# Course notes: designing a nanobody against an alpha/beta hydrolase family protein from Providencia

Target, an alpha/beta hydrolase family protein from Providencia (each chain here is numbered sequentially from 1): MSKDSPLERANNYVAVLKQLKNDYQHIVLLGGSEGALVTNLIVAQENFITASVALNVGGQYFINDVLYSIENNTPKEEIANSKEGFEQFAEAVKQKQLNNDQFVSGHGSKWWYEMLTIDNLKLIQSVKTPHLVIQTMADTNVDAHGTDNMMKQVRNTHVSYRSYQDLDHYFKDKDGQLHTEQIVTDIQHWYQTVTK

Starting nanobody, the first working design: QVQLQESGGGLVEAGGSLRLSCLGSGLIFRFFNMGWFRQAPGKEREFVASISRSGSSTNYADSVKGRFTISRDNAKNTVYLQMSSLKPEDTAVYYCAGFISRFVSVWGQGTQVTVSS

The predicted pose of the binder on its target:
């Protein structure tokens, strides 16, 4: 059984969580990066989760996060070629041209198809339980400003959004100092507010 | 599971020539820049040569300029490294790679090149 699929990963967690919900009054999910997308997939389809937190998932479509990463992490003279190459690769994947035995960056065709076709805004808008989206704004792995713009479109009252202006993808400031204790404190305060 | 397959390595005398080949899938060759890297024992992997997706642009490490030529044949899904005027310091495992960016890539298993003095 392949585990290289965000949707299969989410479905496997749901199966485990359904076994656990009879033993626990409260279940809280927290996920970062790809794990944040998996968290969104779970809570978009299940409403027995008490609360959930998605950290640095990126914007509405994964392709825009990759193009942003190319722009910020690729030599200037190579950016246009790399973006065009990825755009054409992404279109080929959506047309099912990546075979099941082909792997790019260690990921197979199912992972690439799902990542490139999932609409994260649609997931966030369908959540029916308290959900906190966190985005660090110095993040160069995802399009943090695209996330800001996406969150302005969210009309779901279950969803809260918090951004951190000076932290990177891994919650470090410009001096390399890790700010995870403050992030955890802020999450705990939010949780107490939404579950009183 | 082999995405890129190198061939053409072997033992060659100093001053000699060798041509490496790397066969991949058509999907990789349609969208990926291709390159060669090498790793000598106890050393870090180093860049050797690259060629753009279309074949219109090539880059070489200073240590191989004028001696090595990279080319690609997209109809055959193959990239080549023609090595001439080989030196003992060219001895290494040579890796073929396809890449869109540093973080979107595929790698071959490598082929040994040994240059005797």
């Amino acid at each position: 059984m392949s585990k290289d699929s965000p949707l299969e990963r989410a479905n496997n967690y749901v199966a485990v969580l359904k076994q656990l919900k009879n033993d626990y009054q409260h279940i809280v999910l927290l996920g970062g990066s790809e794990g944040a997308l998996v968290t969104n997939l779970i809570v978009a389809q299940e409403n027995f989760i008490t609360a959930s937190v998605a950290l640095n998932v990126g914007g509405q479509y994964f392709i825009n996060d990759v193009l942003y990463s190319i722009e910020n992490n690729t030599p200037k003279e190579e950016i246009a070629n790399s973006k065009e190459g990825f755009e054409q690769f992404a279109e080929a994947v959506k047309q099912k041209q990546l075979n099941n035995d082909q792997f790019v960056s260690g990921h197979g065709s199912k992972w690439w198809y799902e990542m490139l076709t999932i609409d994260n805004l649609k997931l966030i808008q369908s959540v029916k339980t308290p959900h906190l989206v966190i985005q660090t704004m110095a993040d160069t792995n995802v399009d943090a400003h695209g996330t800001d713009n996406m969150m302005k479109q969210v009309r779901n009252t279950h969803v809260s959004y918090r951004s951190y202006q000076d932290l990177d993808h891994y919650f470090k400031d410009k001096d390399g100092q890790l700010h995870t204790e403050q992030i955890v404190t802020d999450i705990q305060h939010w949780y107490q507010t939404v579950t009183k | 599971q082999v995405q890129l397959q190198e061939s053409g390595g072997g033992l060659v005398e100093a001053g000699g020539s060798l041509r490496l080949s790397c066969l991949g899938s058509g999907l990789i060759f349609r969208f990926f820049n291709m390159g060669w890297f090498r790793q000598a024992p106890g050393k870090e992997r180093e860049f050797v040569a690259s060629i753009s997706r279309s074949g219109s642009s090539t880059n070489y490490a200073d240590s191989v300029k004028g001696r090595f030529t990279i080319s690609r044949d997209n109809a055959k899904n193959t990239v080549y490294l023609q090595m001439s005027s080989l030196k003992p310091e060219d001895t290494a495992v040579y890796y073929c790679a396809g890449f869109i960016s540093r973080f979107v890539s595929v790698w071959g298993q490598g082929t040994q090149v040994t240059v005797s003095s």

Every structure and every binding outcome in these notes is computed by a model, and none has been measured in a laboratory.

## Round 1: Leu27→Tyr, Asn33→Asp, Phe103→Ile

With these three mutations together, computed binding goes down by a large margin, so the starting sequence remains the working design. In that design, Leu27 in CDR1 rests against the target's Phe89 and Leu98, and Asn33, also in CDR1, hydrogen-bonds to the target's Asn81. Phe103 in CDR3 uses its backbone to hydrogen-bond to the target's Ser105. For the triple mutant the model settles on no reliable placement, so there are no new contacts to compare. One possible factor is Tyr27, which brings a more polar side chain to a nonpolar spot, but the three changes cannot be separated.

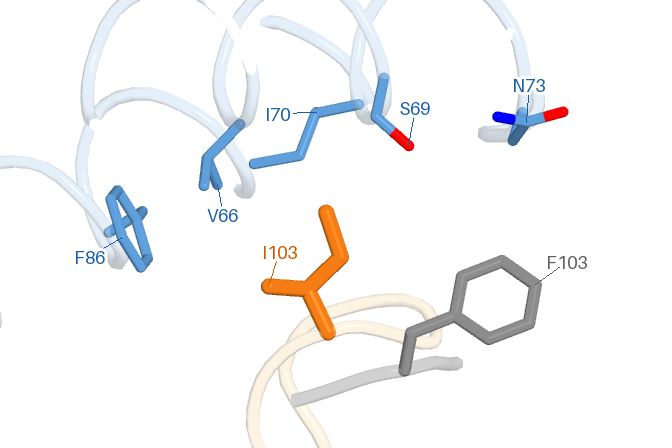
Close-up of the binder's Phe103→Ile, with the old side chain in gray, the new one in orange, and the target's Val66, Ser69, Ile70, Asn73 and Phe86 in blue. The close-ups each come from a single predicted structure, whose polar contacts are dashed; the description keeps to bonds found in a majority of the models.

## Round 2: Arg30→Gly, Arg102→Tyr, Val106→Leu

This combination is computed to be strongly unfavorable, and the working design is unchanged. Before mutation, Arg30 in CDR1 lies loosely near the target's Gln97, and Arg102 in CDR3 makes only light contact with the target's Asn73. Val106, at the end of CDR3, has a firmer nonpolar contact with the target's Val104. The mutant's predicted placement is too uncertain to show what replaces them. The binder gives up two long, positively charged side chains near polar target residues, which may contribute, though nothing here isolates that effect.

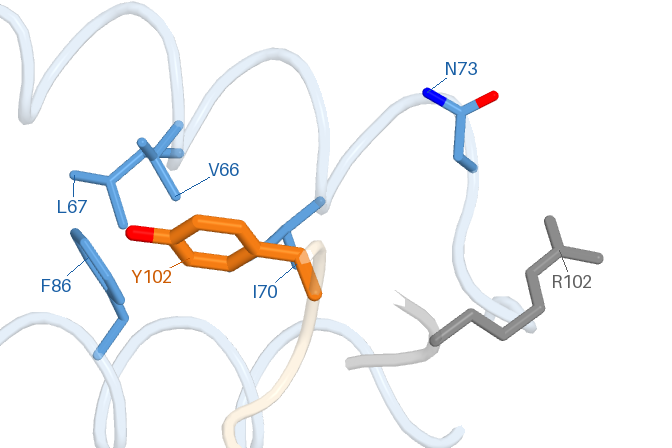
Close-up of the binder's Arg102→Tyr, with the variant laid onto the earlier design's pose, near the target's Val66, Leu67, Ile70, Asn73 and Phe86.

## Round 3: Ile100→Thr, Phe103→Gly, Ser105→Arg

Computed binding drops sharply for this trio, and the working design carries on without it. All three positions are in CDR3. Ile100 sits against the target's Ser82 and Phe86, and its backbone also hydrogen-bonds to Ser82. The backbones of Phe103 and Ser105 both hydrogen-bond to the target's Ser105. Once again the model gives no dependable placement for the mutant. Thr100 is smaller and more polar than isoleucine, so it probably suits the aromatic Phe86 less well, but the other two mutations could matter as much.

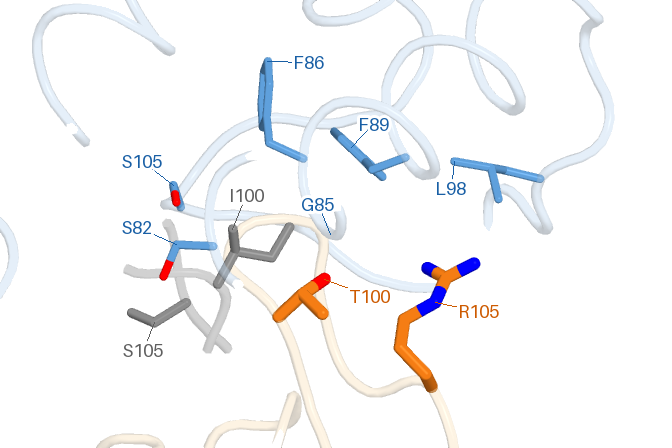
Close-up of the binder's Ile100→Thr and Ser105→Arg, with the target's Ser82, Gly85, Phe86, Phe89, Leu98 and Ser105.

## Round 4: Phe31→Ile, Ile100→Val, Ser101→Tyr

The model scores this set as far less favorable than the working design, which therefore stays. Phe31 in CDR1 begins against the target's Gln88, Phe89 and Ala92. Ile100 holds the Ser82 and Phe86 contacts described in the previous round, while Ser101, its neighbor in CDR3, only grazes the target's Ile70. The mutant complex is not placed with any certainty. Tyrosine is much larger than serine, so Tyr101 may crowd a part of the interface that had room only for a small side chain. That remains a guess, because two other positions change with it.

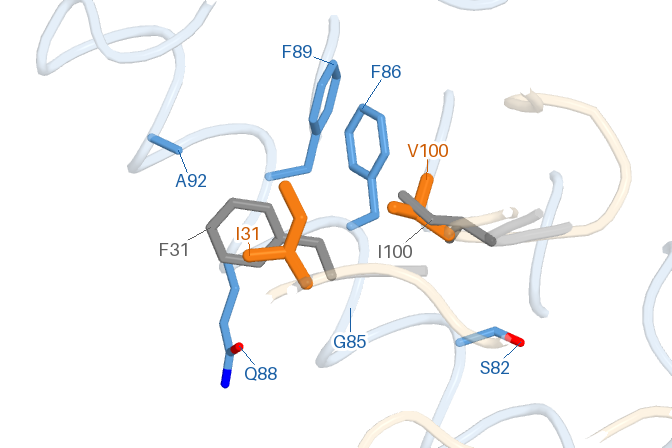
Close-up of the binder's Ile100→Val and Phe31→Ile, with the target's Ser82, Gly85, Phe86, Gln88, Phe89 and Ala92.

## Round 5: Leu27→Asn, Phe32→Leu, Val106→Met

Here computed binding goes down clearly, though not as drastically as in the earlier rounds, and the working design is kept. This time the mutant has a readable pose. Asn27 loses leucine's contacts with the target's Phe89 and Leu98, and its side chain hydrogen-bonds to the backbone of the target's Gln97 instead. Phe32 in CDR1 had touched the target's Phe89 and Val104, whereas Leu32 has no lasting contact. Met106 keeps the contact with Val104.

Changes appear elsewhere too. Ile28 gains contact with the target's Gln102, but Ser25 and Asn33 lose their hydrogen bonds to Gln102 and Asn81, and Arg53 loses packing against Glu84. The likely lesson is that one new polar contact does not make up for nonpolar contact lost around Phe89.

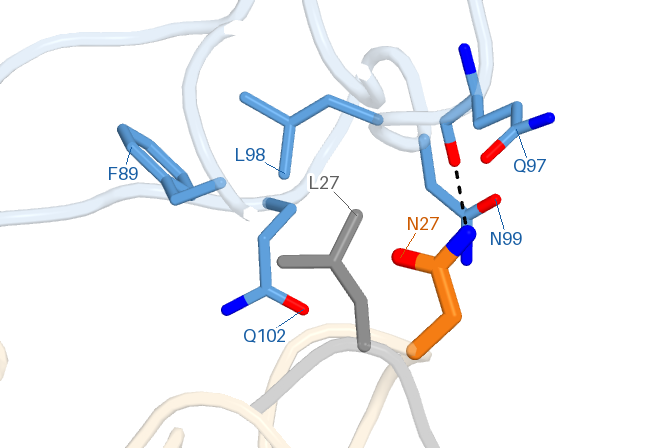
Close-up of the binder's Leu27→Asn, with the target's Phe89, Gln97, Leu98, Asn99 and Gln102.

## Round 6: Phe31→Tyr, Ser54→Asn, Val104→Ile

Together these mutations are computed to be favorable, and the triple mutant becomes the new working design. Tyr31 keeps all of phenylalanine's contacts, with the target's Gln88, Phe89 and Ala92. Position 54, in CDR2, has no stable contact before or after. The visible difference is in CDR3: Val104 only brushed the target's Val104 and Ser105, while Ile104 rests against the target's Phe86. A slightly larger nonpolar side chain plausibly suits that aromatic neighbor, but the three mutations share the credit.

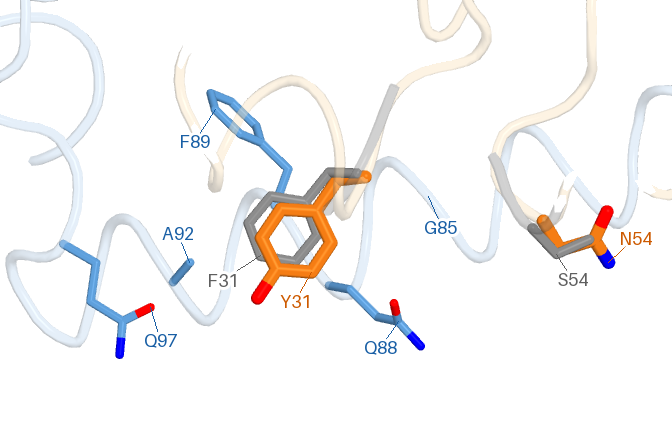
Close-up of the binder's Phe31→Tyr and Ser54→Asn, with the target's Gly85, Gln88, Phe89, Ala92 and Gln97.

## Round 7: Leu27→His, Arg53→Trp, Arg102→Ile

Predicted binding falls a long way with this combination, so the working design from round 6 stands. In it, Leu27 touches the target's Phe89, Gln97 and Leu98. Arg53 in CDR2 has a salt bridge to the target's Glu84, hydrogen bonds to Asn81 and Gln88, and further contact with Gly85. Arg102 still makes only light contact with Asn73. The mutant has no trustworthy pose. His27 is more polar than leucine and may fit poorly beside Phe89 and Leu98. The lost salt bridge is an obvious suspect too, but this round cannot test it alone.

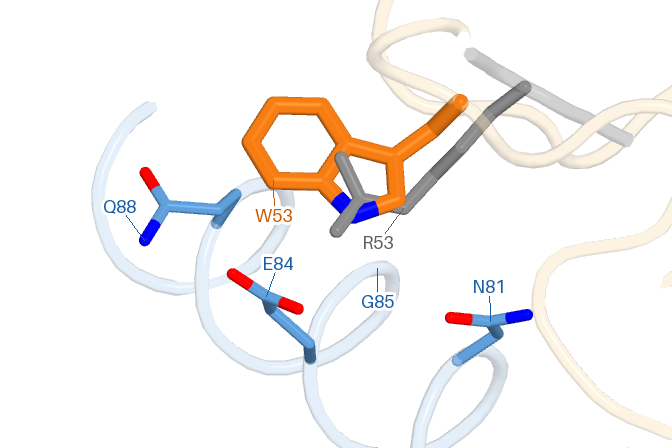
Close-up of the binder's Arg53→Trp, with the target's Asn81, Glu84, Gly85 and Gln88.

## Round 8: Tyr31→Asp, Arg102→Tyr, Ser105→Asn

This set is computed to be highly unfavorable, and the working design does not change. Tyr31 had been lying against Gln88, Phe89 and Ala92 of the target. Arg102 was near Asn73, and the binder's Ser105 was paired backbone to backbone with the target's own Ser105. No clear placement emerges for the mutant. Asp31 puts a negative charge where an aromatic side chain had met largely nonpolar neighbors, a likely part of the problem, although the other two mutations may add to it.

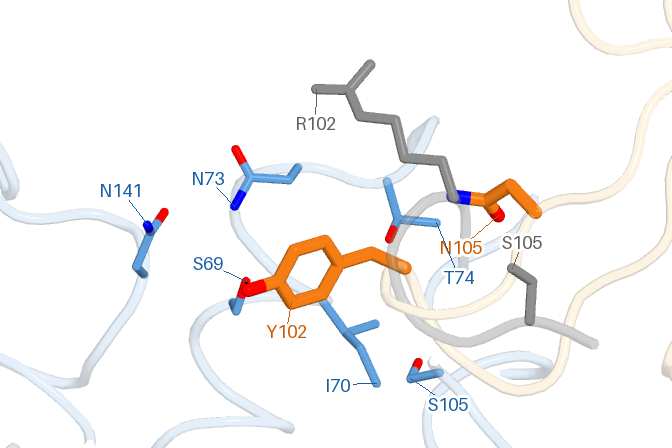
Close-up of the binder's Arg102→Tyr and Ser105→Asn, with the target's Ser69, Ile70, Asn73, Thr74, Ser105 and Asn141.

## Round 9: Ser105→Tyr

A single mutation this time, and computed binding goes up, so Tyr105 joins the working design. The backbone hydrogen bonds between the binder's position 105 and the target's Ser105 survive intact. What is new is side-chain contact: tyrosine also packs against the target's Ser105, which the binder's serine did not. Since nothing else is mutated, the predicted gain belongs to this change. The larger side chain probably adds contact surface without disturbing the backbone pairing.

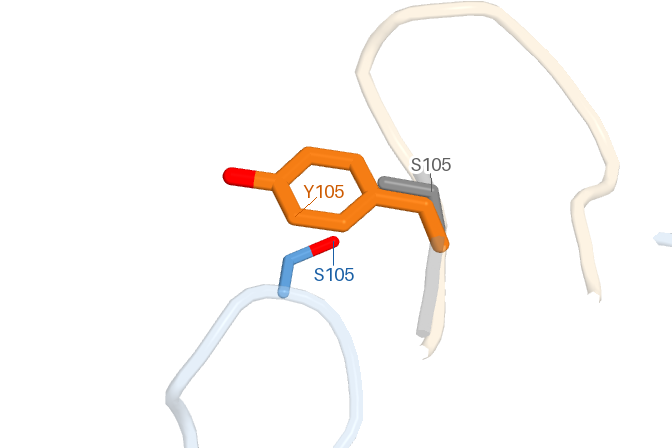
Close-up of the binder's Ser105→Tyr, with the target's Ser105.

## Round 10: Ser52→Thr

Computed binding holds steady with this mutation, and the working design is left as it is. Residue 52 lies in CDR2, where both serine and threonine make only slight contact with the target's Asn81. The change is small, adding one methyl group, and the interface around it looks the same, which fits the flat result.

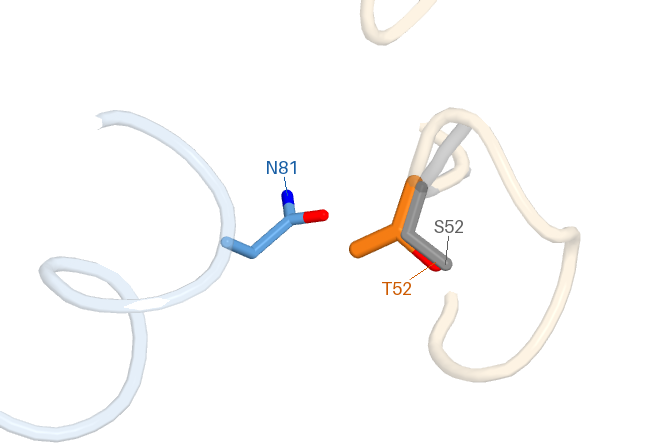
Close-up of the binder's Ser52→Thr, with the target's Asn81.

## Round 11: Tyr31→Arg, Arg102→Lys, Ile104→Val

The combination is computed to be unfavorable, by a clear but not extreme margin, and the working design is retained. The contacts make this a useful puzzle. Arg31 gains a salt bridge to the target's Glu84, hydrogen bonds to Asn81 and Gln88, and a backbone hydrogen bond to Asn81. In exchange, tyrosine's contacts with Phe89 and Ala92 disappear. Lys102 loses arginine's hydrogen bond to Asn73, Val104 keeps its contact with Phe86, and Ile100 no longer touches Phe89. The new polar contacts apparently do not repay the nonpolar ones lost, although Lys102 may share the cost.

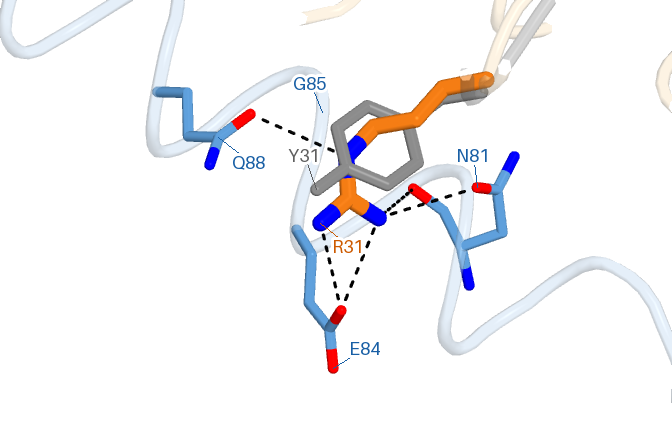
Close-up of the binder's Tyr31→Arg, with the old binder laid onto the new pose and the target's Asn81, Glu84, Gly85 and Gln88.

## Round 12: Phe99→Tyr, Phe103→Gly, Tyr105→Ser

Predicted binding declines severely for this CDR3 trio, so the working design persists. The pose can still be read. Position 99 has no stable contact with either residue. Gly103 keeps the backbone hydrogen bond to the target's Ser105 but loses phenylalanine's contact with Asn73. Ser105 likewise keeps its backbone pairing with the target's Ser105 and loses tyrosine's side-chain contact. Arg102 also drops its hydrogen bond to Asn73. Two large side chains have been cut back, and the surviving backbone bonds seem unable to compensate.

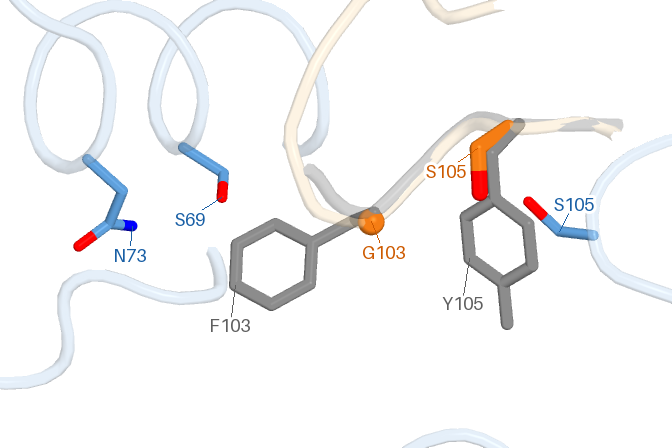
Close-up of the binder's Tyr105→Ser and Phe103→Gly, with the target's Ser69, Asn73 and Ser105.

## Round 13: Phe99→Tyr

On its own, this mutation leaves computed binding about where it was, and the working design keeps Phe99. Neither residue makes stable contact with the target, consistent with the flat result. The comparison also helps with round 12: because Tyr99 alone is neutral, the large loss there more likely involves Gly103, Ser105 or the combination.

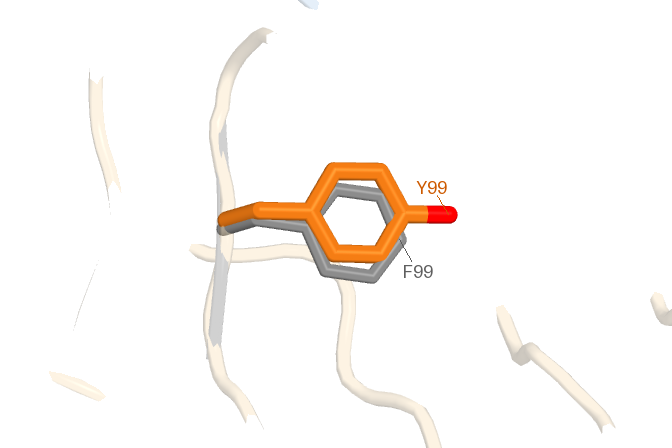
Close-up of the binder's Phe99→Tyr, with no target residue close enough to be drawn.

## Round 14: Tyr31→Phe, Arg53→Asp, Tyr105→His

For these three changes the computed effect is heavily unfavorable, and the working design survives unaltered. Arg53 had a salt bridge to the target's Glu84, a hydrogen bond to Asn81, and contact with Gly85. Tyr31 and Tyr105 held the contacts already described. The mutant's placement is unclear. Asp53 replaces a positive charge with a negative one near the negatively charged Glu84, so repulsion is a reasonable suspect. Phe31 restores the starting residue, while His105 removes the tyrosine that helped in round 9.

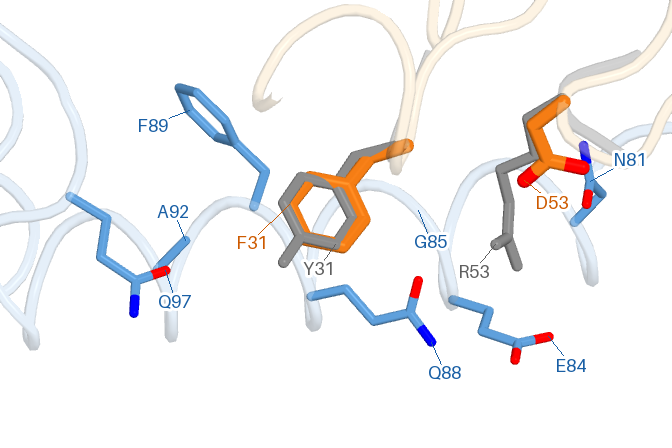
Close-up of the binder's Tyr31→Phe and Arg53→Asp, with the target's Asn81, Glu84, Gly85, Gln88, Phe89, Ala92 and Gln97.

## Round 15: Ser56→Gly, Ile104→Ala, Tyr105→Ala

Computed binding goes down plainly, and the working design is again retained. Residue 56, in CDR2, lacks stable contact before and after. Ala104 still touches the target's Phe86 and gains a backbone hydrogen bond to Ser105. Ala105 preserves the backbone pairing but not tyrosine's side-chain contact. Nearby, Ser101 gains contact with Ile70 and Phe103 with Val66, while Arg102 exchanges its hydrogen bond to Asn73 for one to Asn141. Several contacts are gained, yet the prediction worsens. The loss of side-chain bulk at 104 and 105 may explain it, with the share of each unknown.

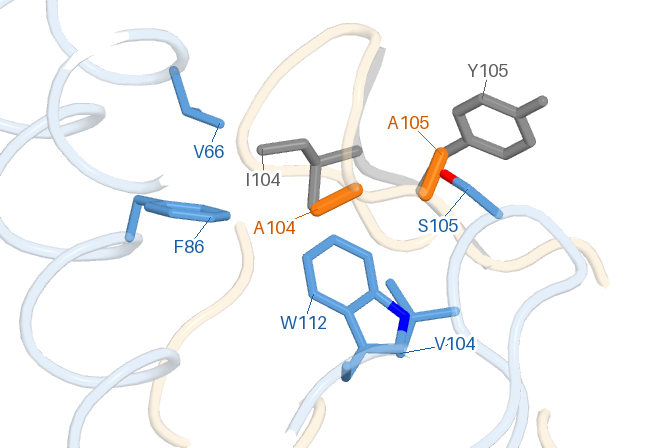
Close-up of the binder's Ile104→Ala and Tyr105→Ala, with the target's Val66, Phe86, Val104, Ser105 and Trp112.

## Round 16: Tyr31→Leu, Asn33→Asp, Arg53→Lys

This trio leaves computed binding roughly level, so there is no replacement of the working design. Leu31 keeps contact with Gln88 and Phe89 but gives up Ala92. Asp33 trades a hydrogen bond to Asn81 for slight contact. Lys53 loses the salt bridge to Glu84 and sits only lightly near Asn81, Gly85 and Gln88. Arg30 gains a hydrogen bond to Gln97, and Arg102 loses the one to Asn73. The contacts alone do not explain why the result is so even. They do show that, in this combination, the salt bridge can go without a predicted net loss.

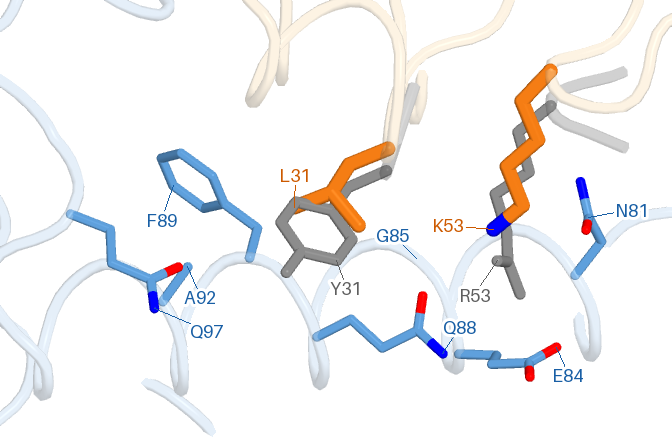
Close-up of the binder's Arg53→Lys and Tyr31→Leu, with the target's Asn81, Glu84, Gly85, Gln88, Phe89, Ala92 and Gln97.

## Round 17: Phe32→Ile

This lone mutation is computed to be very unfavorable, and Phe32 stays in the working design. Phe32 lies against the target's Phe89 and Val104, and for the isoleucine variant the model finds no reliable pose. Because only one residue changes, the predicted loss can be assigned to it. Isoleucine is also nonpolar, so greasiness alone seems insufficient here. The aromatic ring itself probably matters, in keeping with the contacts lost by Leu32 in round 5.

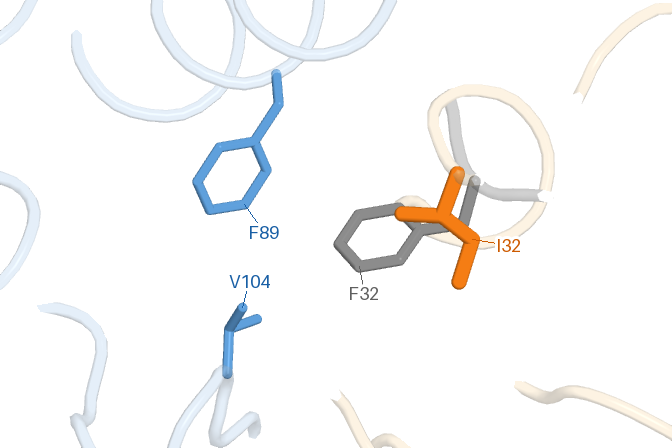
Close-up of the binder's Phe32→Ile, with the target's Phe89 and Val104.

## Round 18: Ser52→Thr, Arg53→Leu, Phe99→Tyr

Computed binding goes up with these mutations combined, and they enter the working design. Thr52 now makes firm contact with the target's Asn81. Leu53 also touches Asn81, having given up arginine's hydrogen bond, its salt bridge to Glu84 and its contact with Gly85. Tyr99 hydrogen-bonds to the target's Glu78 and rests against it.

Neighbors adjust as well. Tyr31 exchanges Ala92 for Gly85, Asn33 moves its hydrogen bond from Asn81 to Ser82, and the backbone of Asn54 bonds to Asn81. Thr52 and Tyr99 were each neutral alone, so the gain comes either from Leu53 or from the three acting together. Tyrosine's hydroxyl, absent in phenylalanine, plausibly allows the new polar contact with Glu78.

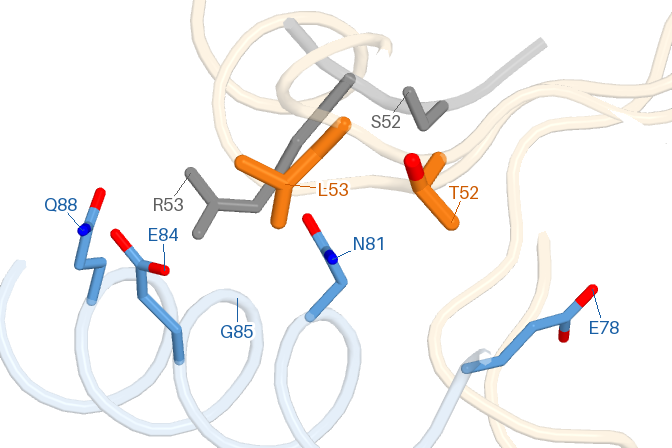
Close-up of the binder's Arg53→Leu and Ser52→Thr, with the target's Glu78, Asn81, Glu84, Gly85 and Gln88.

## The design after the last round

The round 18 design is the overall best, and its predicted binding is far more favorable than that of the starting nanobody. It differs from the start by Phe31→Tyr, Ser52→Thr, Arg53→Leu, Ser54→Asn, Phe99→Tyr, Val104→Ile and Ser105→Tyr.

Final sequence: QVQLQESGGGLVEAGGSLRLSCLGSGLIFRYFNMGWFRQAPGKEREFVASITLNGSSTNYADSVKGRFTISRDNAKNTVYLQMSSLKPEDTAVYYCAGYISRFIYVWGQGTQVTVSS

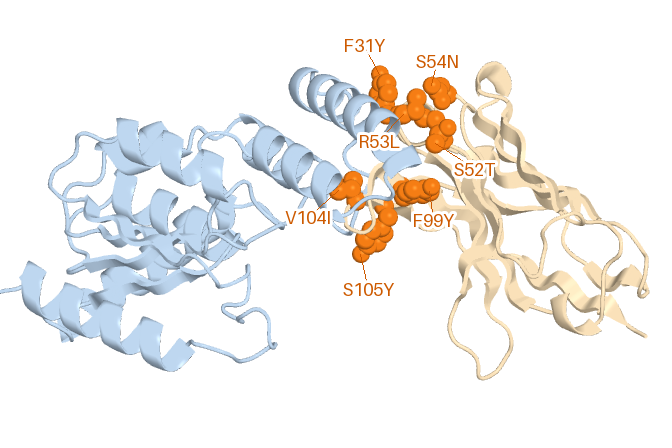
The whole final complex, with the target in pale blue, the binder in pale orange, and the side chains that differ from the start as orange spheres.

## What this target wants from a binder

The predictions favor a nonpolar, partly aromatic CDR1 surface against the target's Phe89. The firmest evidence is at position 32, where phenylalanine is strongly preferred to isoleucine. Position 27 seems to want leucine: tyrosine, asparagine and histidine all appear in losing combinations. At position 31, tyrosine serves well and leucine is tolerated in one combination. Charged residues there, aspartate or arginine, accompany losses.

In CDR3, position 105 favors tyrosine, which improves on serine in a clean comparison by adding side-chain contact to the backbone pairing with the target's Ser105. Arginine, asparagine, histidine and alanine there all come with losses, though never alone. Isoleucine looks suitable at 100 and 104, facing Phe86, and phenylalanine at 103. Smaller replacements at these positions occur only in losing sets, so their separate costs are unknown. Valine at 106 and arginine at 102 are also sensible to keep, on similarly shared evidence.

CDR2 is more adaptable. The salt bridge from Arg53 to Glu84 looks valuable, yet the best design replaces it with leucine. Aspartate at 53 is best avoided near Glu84, and tryptophan also fared badly, in both cases alongside other mutations. Threonine at 52 and tyrosine at 99 are neutral alone but belong to the favorable final combination, a reminder that a mutation's predicted value can depend on its neighbors.

The broad lesson is to preserve nonpolar contact around Phe86 and Phe89 first, then add polar contacts at the edges, such as the one to Glu78. Counting new hydrogen bonds is a poor guide by itself: rounds 5 and 11 both gain them while computed binding falls.